The target is a type II toxin-antitoxin system RelE/ParE family toxin from Pseudomonadota.

Target sequence: MAIYRLFPAAEADLENIWHYTLRMWGTDQAVSYLDGFEHAFRFLSNTPHVCRERFEFTPPVRIFHHEKHLIVYLVREGEVHVVRILHENMDVDEQLADE

Starting minibinder sequence: VPAGLSASQRRFLEEVVESLAERFIARRGRSLSPEEIRRRLEEAARRVREVFREVEPGESVIRVRRRIVRVFEEV

The predicted pose of the binder on its target:
């Protein structure tokens, strides 16, 4: 019973990652990379508290490092909610503070 | 007309289907005749259309992708 959901912004992030990896590294690597994200989401749904809450963010989020990306997520009512999927070189404060 | 998918979600899933078909051809084309490749891709296309018909409003695209991947694994 792996329960996870992606926010609309996280789905857009994932779609952009797919398009980028497909264009830059080709079909096999893009398919494998997205398979990796699916596996990571299922892992987080089974172990939602594996990452600590980061209270320096508003709202507090949890961050899981997957390959070259950061999965930013929340846990609500036993469900994992993926808020964003950011490249590891991005500033999480800046990306979440979006004014 | 699938009511549950935005234009960007549809484009994403269509690219996934195209990529999986390309991968199937590249991986299986050395061991299967062109006729057998065509037959299996036609079956995959039929099953993918069923997946699109079954999409529920608000369903996550990564979950729909998983079902499409499974179609190509099974054919």
């Amino acid at each position: 019973m792996a329960i996870y959901r992606l926010f609309p912004a996280a789905e857009a992030d994932l779609e952009n990652i797919w398009h980028y990896t497909l264009r830059m590294w080709g079909t096999d690597q893009a398919v494998s990379y997205l398979d990796g994200f699916e596996h990571a989401f299922r892992f987080l749904s089974n172990t939602p508290h594996v990452c600590r809450e980061r209270f320096e963010f508003t709202p507090p989020v949890r961050i899981f490092h997957h390959e070259k990306h950061l999965i930013v997520y929340l846990v609500r009512e036993g469900e994992v909610h993926v808020v964003r999927i950011l490249h590891e070189n991005m500033d999480v404060d800046e990306q979440l503070a979006d004014e | 007309v699938p009511a549950g998918l935005s234009a960007s979600q549809r484009r994403f899933l269509e690219e996934v289907v195209e990529s999986l078909a390309e991968r199937f051809i590249a991986r299986r084309g050395r061991s299967l005749s062109p006729e057998e490749i065509r037959r299996r891709l036609e079956e995959a296309a039929r099953r993918v259309r069923e997946v699109f018909r079954e999409v529920e409003p608000g369903e996550s695209v990564i979950r729909v992708r998983r079902r499409i991947v499974r179609v190509f694994e099974e054919v």

All structures and binding effects described here come from computation rather than measurement.

The first candidate carries R65F, in helix 3 of the binder. R65 forms salt bridges with target D35 and E38, hydrogen-bonds to the backbone of V31 and lies against L34. Predicted binding is improved. The phenylalanine rests on target W18, V31 and L34, which suggests that covering this hydrophobic patch is worth more than the arginine's charge pairs. R65F enters the parent sequence, the best design so far and the basis for the next candidate.

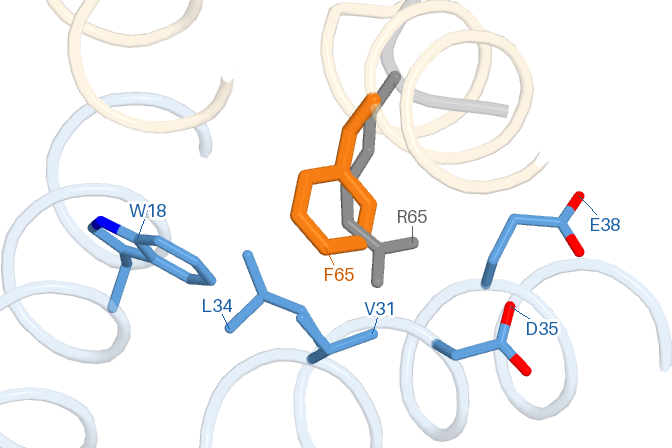
R65F near target W18, V31, L34, D35 and E38, with the old side chain gray, the new one orange and target residues blue. In every panel, a dashed line is a polar contact in that particular model; a bond that most other predictions lack is treated as absent in the text.

The next candidate combines F12N, L20F and S60V. In helix 1, F12 lies against target E15 and W18, while L20 grazes T27 and V31; loop residue S60 brushes target Y4, R5, L6 and E11. The calculation strongly disfavors the combination and cannot place the binder reliably. Losing the ring beside W18 may contribute, but the three effects cannot be separated.

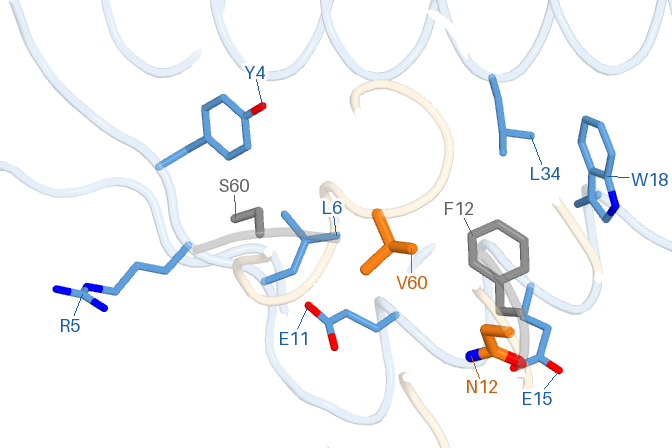
S60V and F12N laid onto the earlier pose, near target Y4, L6, E11, E15 and W18.

Q9N shortens a helix 1 side chain that hydrogen-bonds to target E11. The modelled interface improves, and N9 is carried forward. Asparagine keeps the hydrogen bond, while the bond from binder V61's backbone to E11 disappears. The contacts do not explain the gain, though a shorter amide may cost less flexibility to hold in place.

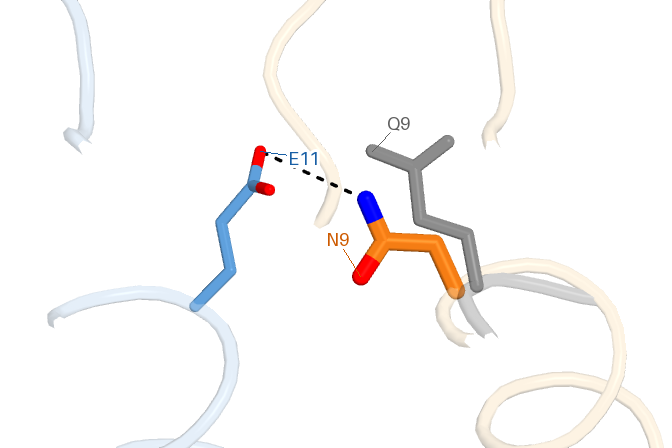
Q9N beside target E11.

V16L enlarges a helix 1 residue that sits against target W18. This candidate is expected to be a much weaker binder, and no dependable pose emerges. Leucine is also hydrophobic, so shape is the likely problem: the space beside the tryptophan may fit only a compact side chain.

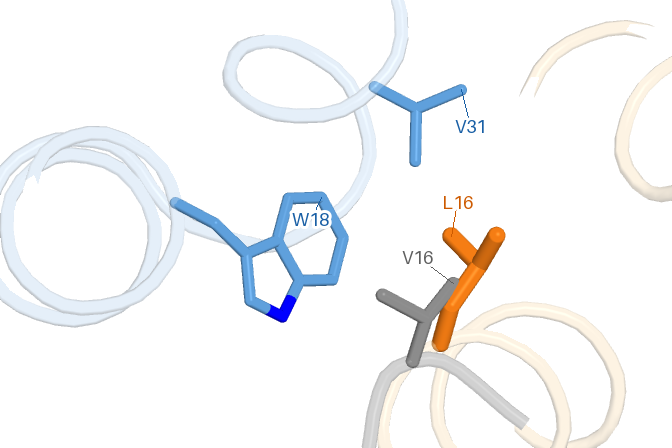
V16L with target W18 and V31.

F65L replaces the ring that contacts target W18 and L34 in the parent sequence. The modelled interaction gets much weaker. Leucine touches W18 and V31, but the binder shifts, losing the links from its N9 to target E11 and from its R23 to T27 and D28. A broad, flat side chain probably fills this patch better.

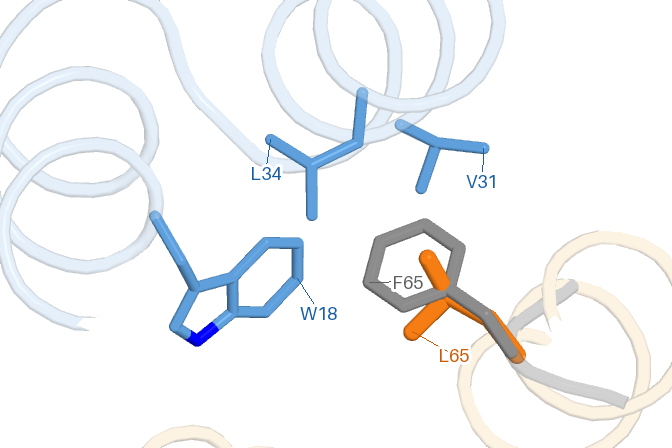
F65L near target W18, V31 and L34, with the old binder laid onto the new pose.

V61K puts a positive charge in helix 3, where valine leans on target E11. Predicted binding is greatly reduced. The lysine keeps that contact and forms a salt bridge with target E15, but binder N9 loses its hydrogen bond to E11. The new charge pair apparently does not make up for disturbing the arrangement around E11.

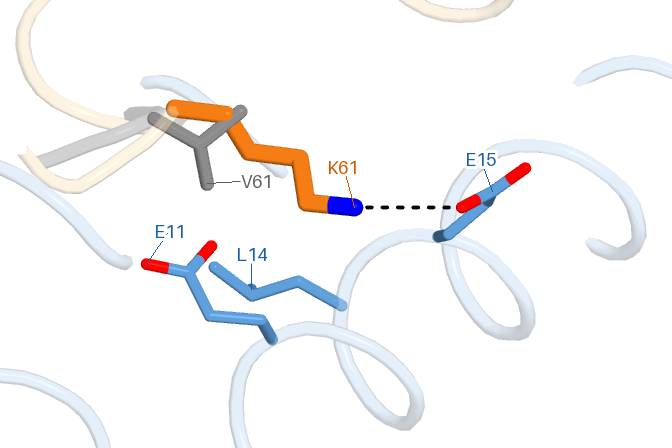
V61K among target E11, L14 and E15.

L20N makes a polar residue of a leucine that only skims target T27 and V31. The modelled interface deteriorates sharply, leaving the binder's position uncertain. Such light contact hardly accounts for this, so the leucine may instead support the binder's own fold.

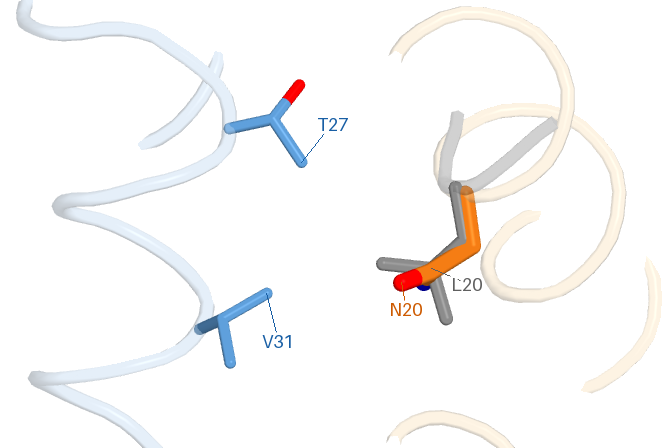
L20N laid onto the earlier pose, near target T27 and V31.

L20W, R63K and F65L come together. Binder L20 is marginal to target T27 and V31, R63 lies against Y4 and near the like charge of R42, and F65 covers W18 and L34. The set is heavily disfavored by the calculation, with no trustworthy pose. F65L is already costly alone, so this says little about the other two substitutions.

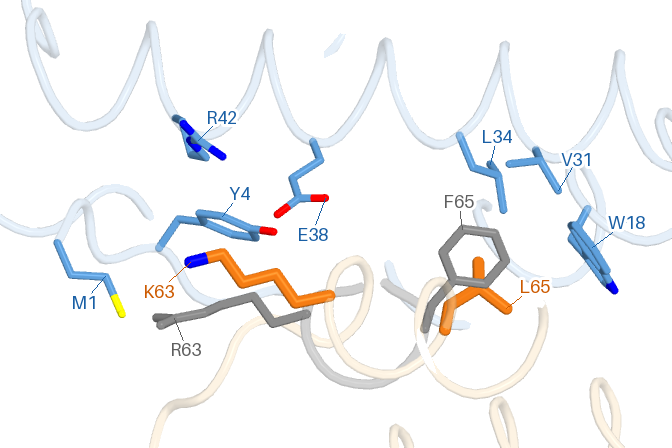
F65L and R63K with target Y4, W18, V31, L34, E38 and R42.

F65Y adds a hydroxyl to the ring lying on target W18 and L34. Predicted binding is much reduced, and the complex cannot be modelled with confidence. The hydroxyl may clash at the ring's tip, or be buried without a hydrogen-bond partner.

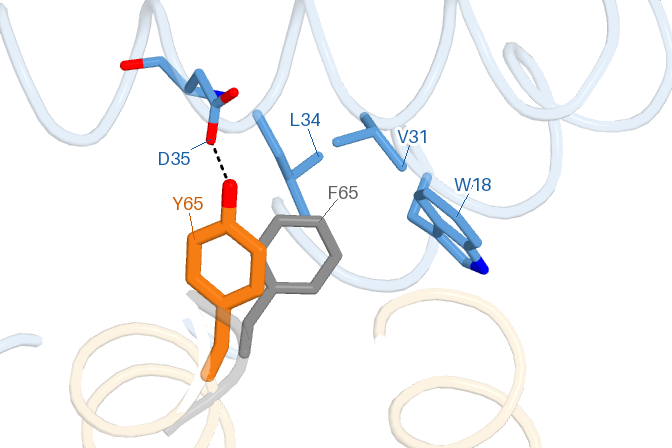
F65Y near target W18, V31, L34 and D35.

R27L removes a helix 1 arginine that forms a salt bridge with target D28. Predicted binding is essentially unchanged, and the parent sequence stays. Leucine finds no lasting contact, so the bridge seems dispensable, perhaps because binder R23 also pairs with D28.

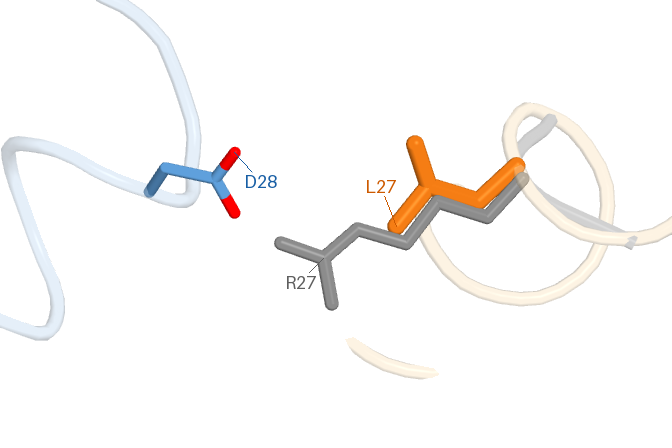
R27L beside target D28.

Another candidate combines S8R, I25R and S60P. Binder S8 just reaches target E15, I25 has no steady contact, and S60 lightly touches target Y4, R5 and L6. The modelled interaction gets stronger, and all three join the parent sequence. R8 lies against target A12 and forms a salt bridge with E15, P60 settles on A2, Y4 and L6, and R25 makes no lasting contact. The charge pair and a stiffer, better-packed loop are both plausible causes, but neither is tested alone.

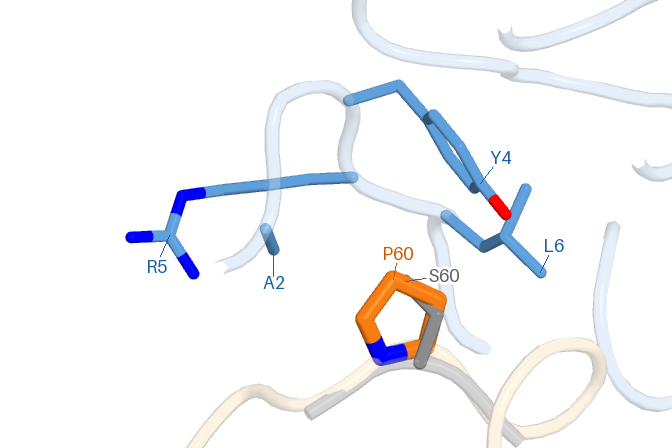
S60P against target A2, Y4, R5 and L6.

I62F enlarges a helix 3 residue nestled among target Y4, L14, L34, E38 and F41. The modelled interface deteriorates badly. The ring contacts L14, F37, E38 and F41, but the binder shifts, breaking the R8 bridge to target E15 and the N9 bond to E11. The pocket seems unable to take a phenylalanine without displacing the binder.

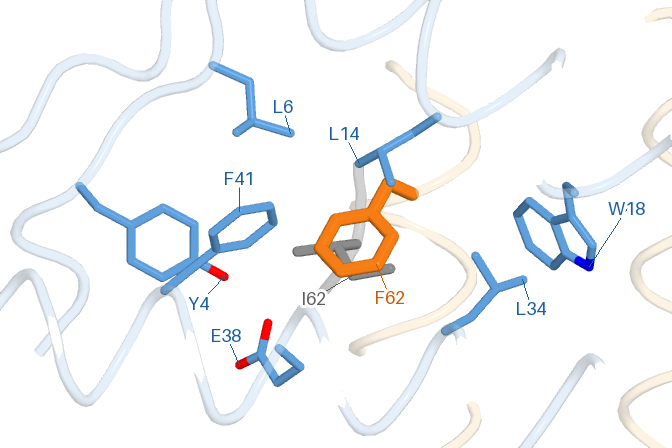
I62F among target Y4, L14, L34, E38 and F41.

L20I, E56Y and I62V are tried as a group. Binder L20 grazes target T27 and V31, loop residue E56 brushes M1, and I62 occupies the pocket around L14 and F41. A much weaker binder is expected, and its placement is unreliable. Valine may underfill the pocket, or isoleucine may unsettle the fold at position 20; the result does not distinguish them.

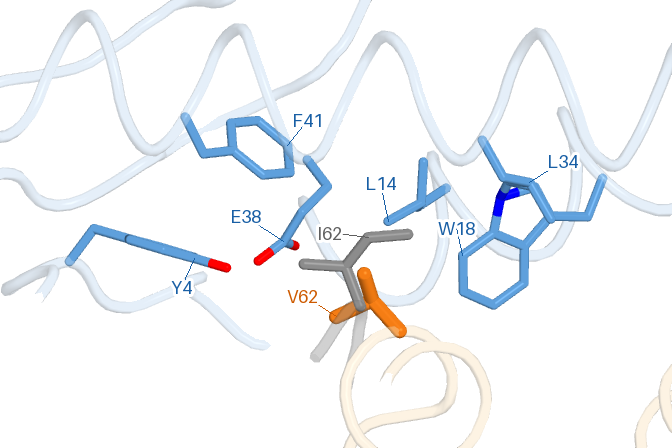
I62V with target Y4, L14, L34, E38 and F41.

F12V, E56T and V69L alter the binder's ring against target E15 and W18, its faint contact with M1, and a helix 3 valine on V31. The calculation strongly disfavors them. The binder adopts a different pose, with V12 on target W18, L69 on D35 and T56 making no steady contact. Altered packing at W18 or V31 could be responsible.

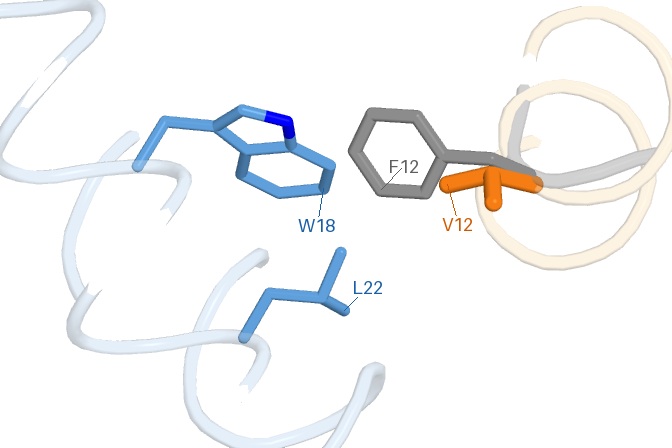
F12V near target W18 and L22, with the old binder laid onto the new pose.

R11T, R63H and V69A follow. Binder R11 has no stable target contact, R63 lies along target Y4 and E38 near R42, and V69 touches V31. Predicted binding is greatly reduced. T11 and A69 make no lasting contact and H63 keeps only Y4, while binder R27 and R66 lose their bridges to target D28 and D35. The shorter side chains at 63 and 69 may leave too much surface uncovered, though neither is isolated.

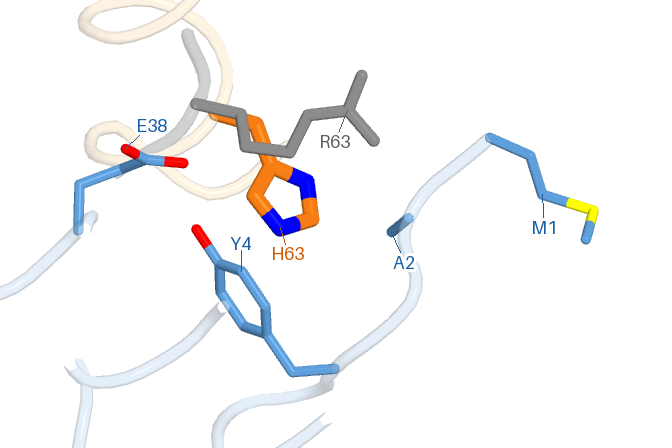
R63H near target M1, A2, Y4 and E38.

R23M takes the charge off a helix 1 residue that rests on target T27 and pairs with D28. The modelled interaction is about as strong as before, so R23 stays. Methionine lies against both residues, suggesting that a long neutral side chain suffices, at least while binder R27 is present.

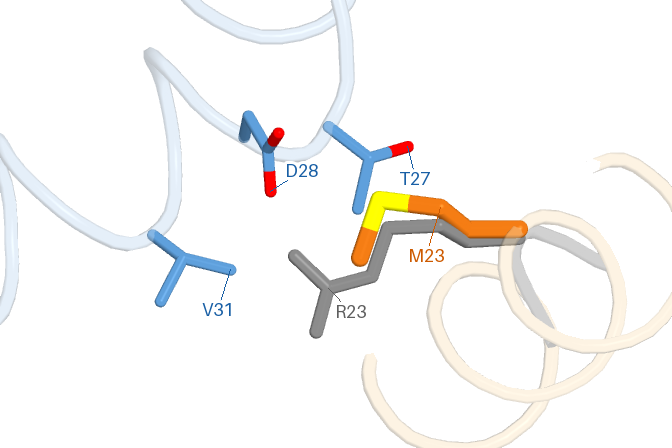
R23M with target T27, D28 and V31.

E15D, R27K and F65W arrive together. Binder E15 hydrogen-bonds to target H19 and sits near the target's own E15, R27 pairs with D28, and F65 lies on W18 and L34. Predicted binding is about the same, and the parent sequence is retained. D15 touches target H19, K27 has no steady partner, and W65 spreads over W18, V31, L34 and D35. Tryptophan thus appears tolerated where leucine and tyrosine are not, although its companions could mask a gain or loss.

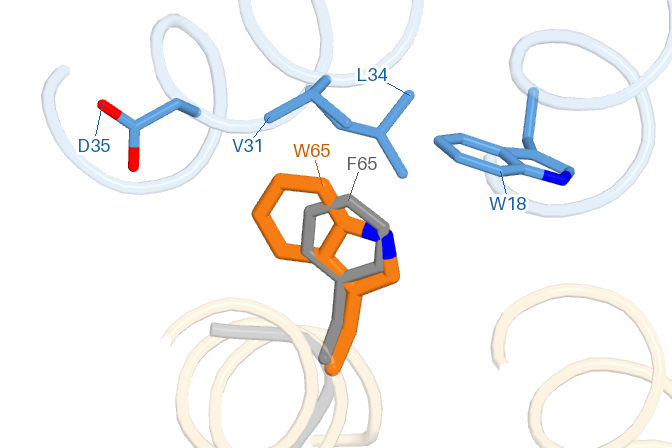
F65W over target W18, V31, L34 and D35.

R27K, V61N and R63V change the binder's salt bridge to target D28, its contact with E11, and its contacts with Y4 and E38. The modelled interface deteriorates. K27 keeps the bridge and N61 makes a backbone hydrogen bond to E11, but V63 scarcely reaches Y4 and E38, and binder N9 loses its bond to E11. The cost probably lies at 61 or 63, since position 27 tolerates even leucine.

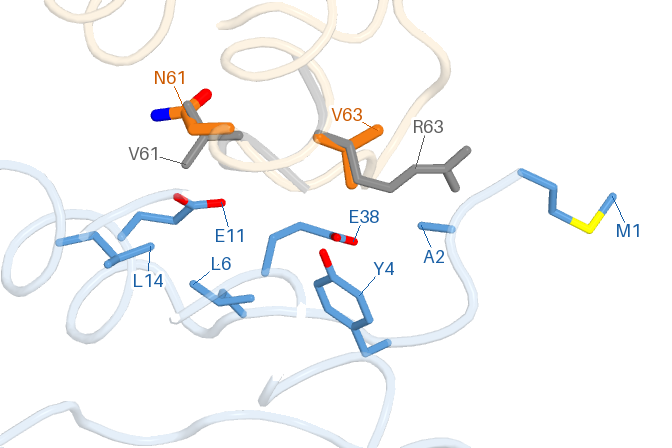
R63V and V61N near target Y4, L6, E11, L14 and E38.

The best design overall carries S8R, Q9N, I25R, S60P and R65F. It has a confidently modelled interface and is expected to be a much stronger binder than the starting sequence.

Final sequence: VPAGLSARNRRFLEEVVESLAERFRARRGRSLSPEEIRRRLEEAARRVREVFREVEPGEPVIRVFRRIVRVFEEV

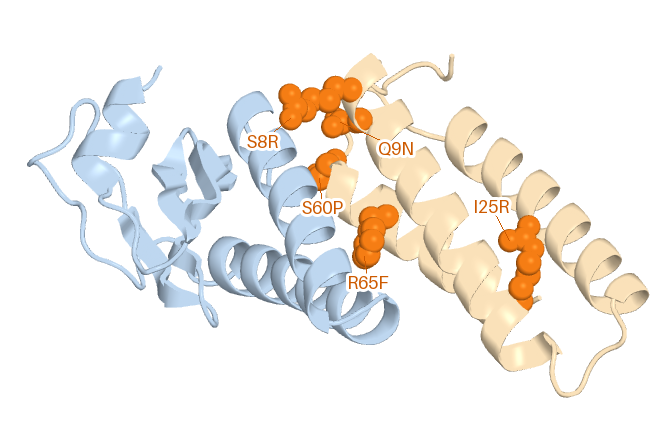
The final complex, with the target pale blue, the binder pale orange and side chains that differ from the start as orange spheres.

The predictions favor a binder that closely fits the target's hydrophobic surface. Around target W18, V31 and L34, they favor phenylalanine at binder position 65, with tryptophan a possible alternative, and a compact valine at 16. Isoleucine at 62 suits the pocket lined by target Y4, L14, L34 and F41, and L20 is worth keeping despite its light contact. Binder F12, R63 and V69 also look useful, though they are changed only in combinations.

Around this core, the calculations favor asparagine at 9 and valine at 61 beside target E11 and, as part of a joint change, arginine at 8 facing target E15 and proline at 60 against Y4 and L6. Binder R66 pairs with target D35 and E38 but is untested, while either bridge to D28 can be given up singly. The predictions argue against leucine or tyrosine at 65, extra bulk at 16 or 62, asparagine at 20, and lysine at 61 even though it adds a salt bridge.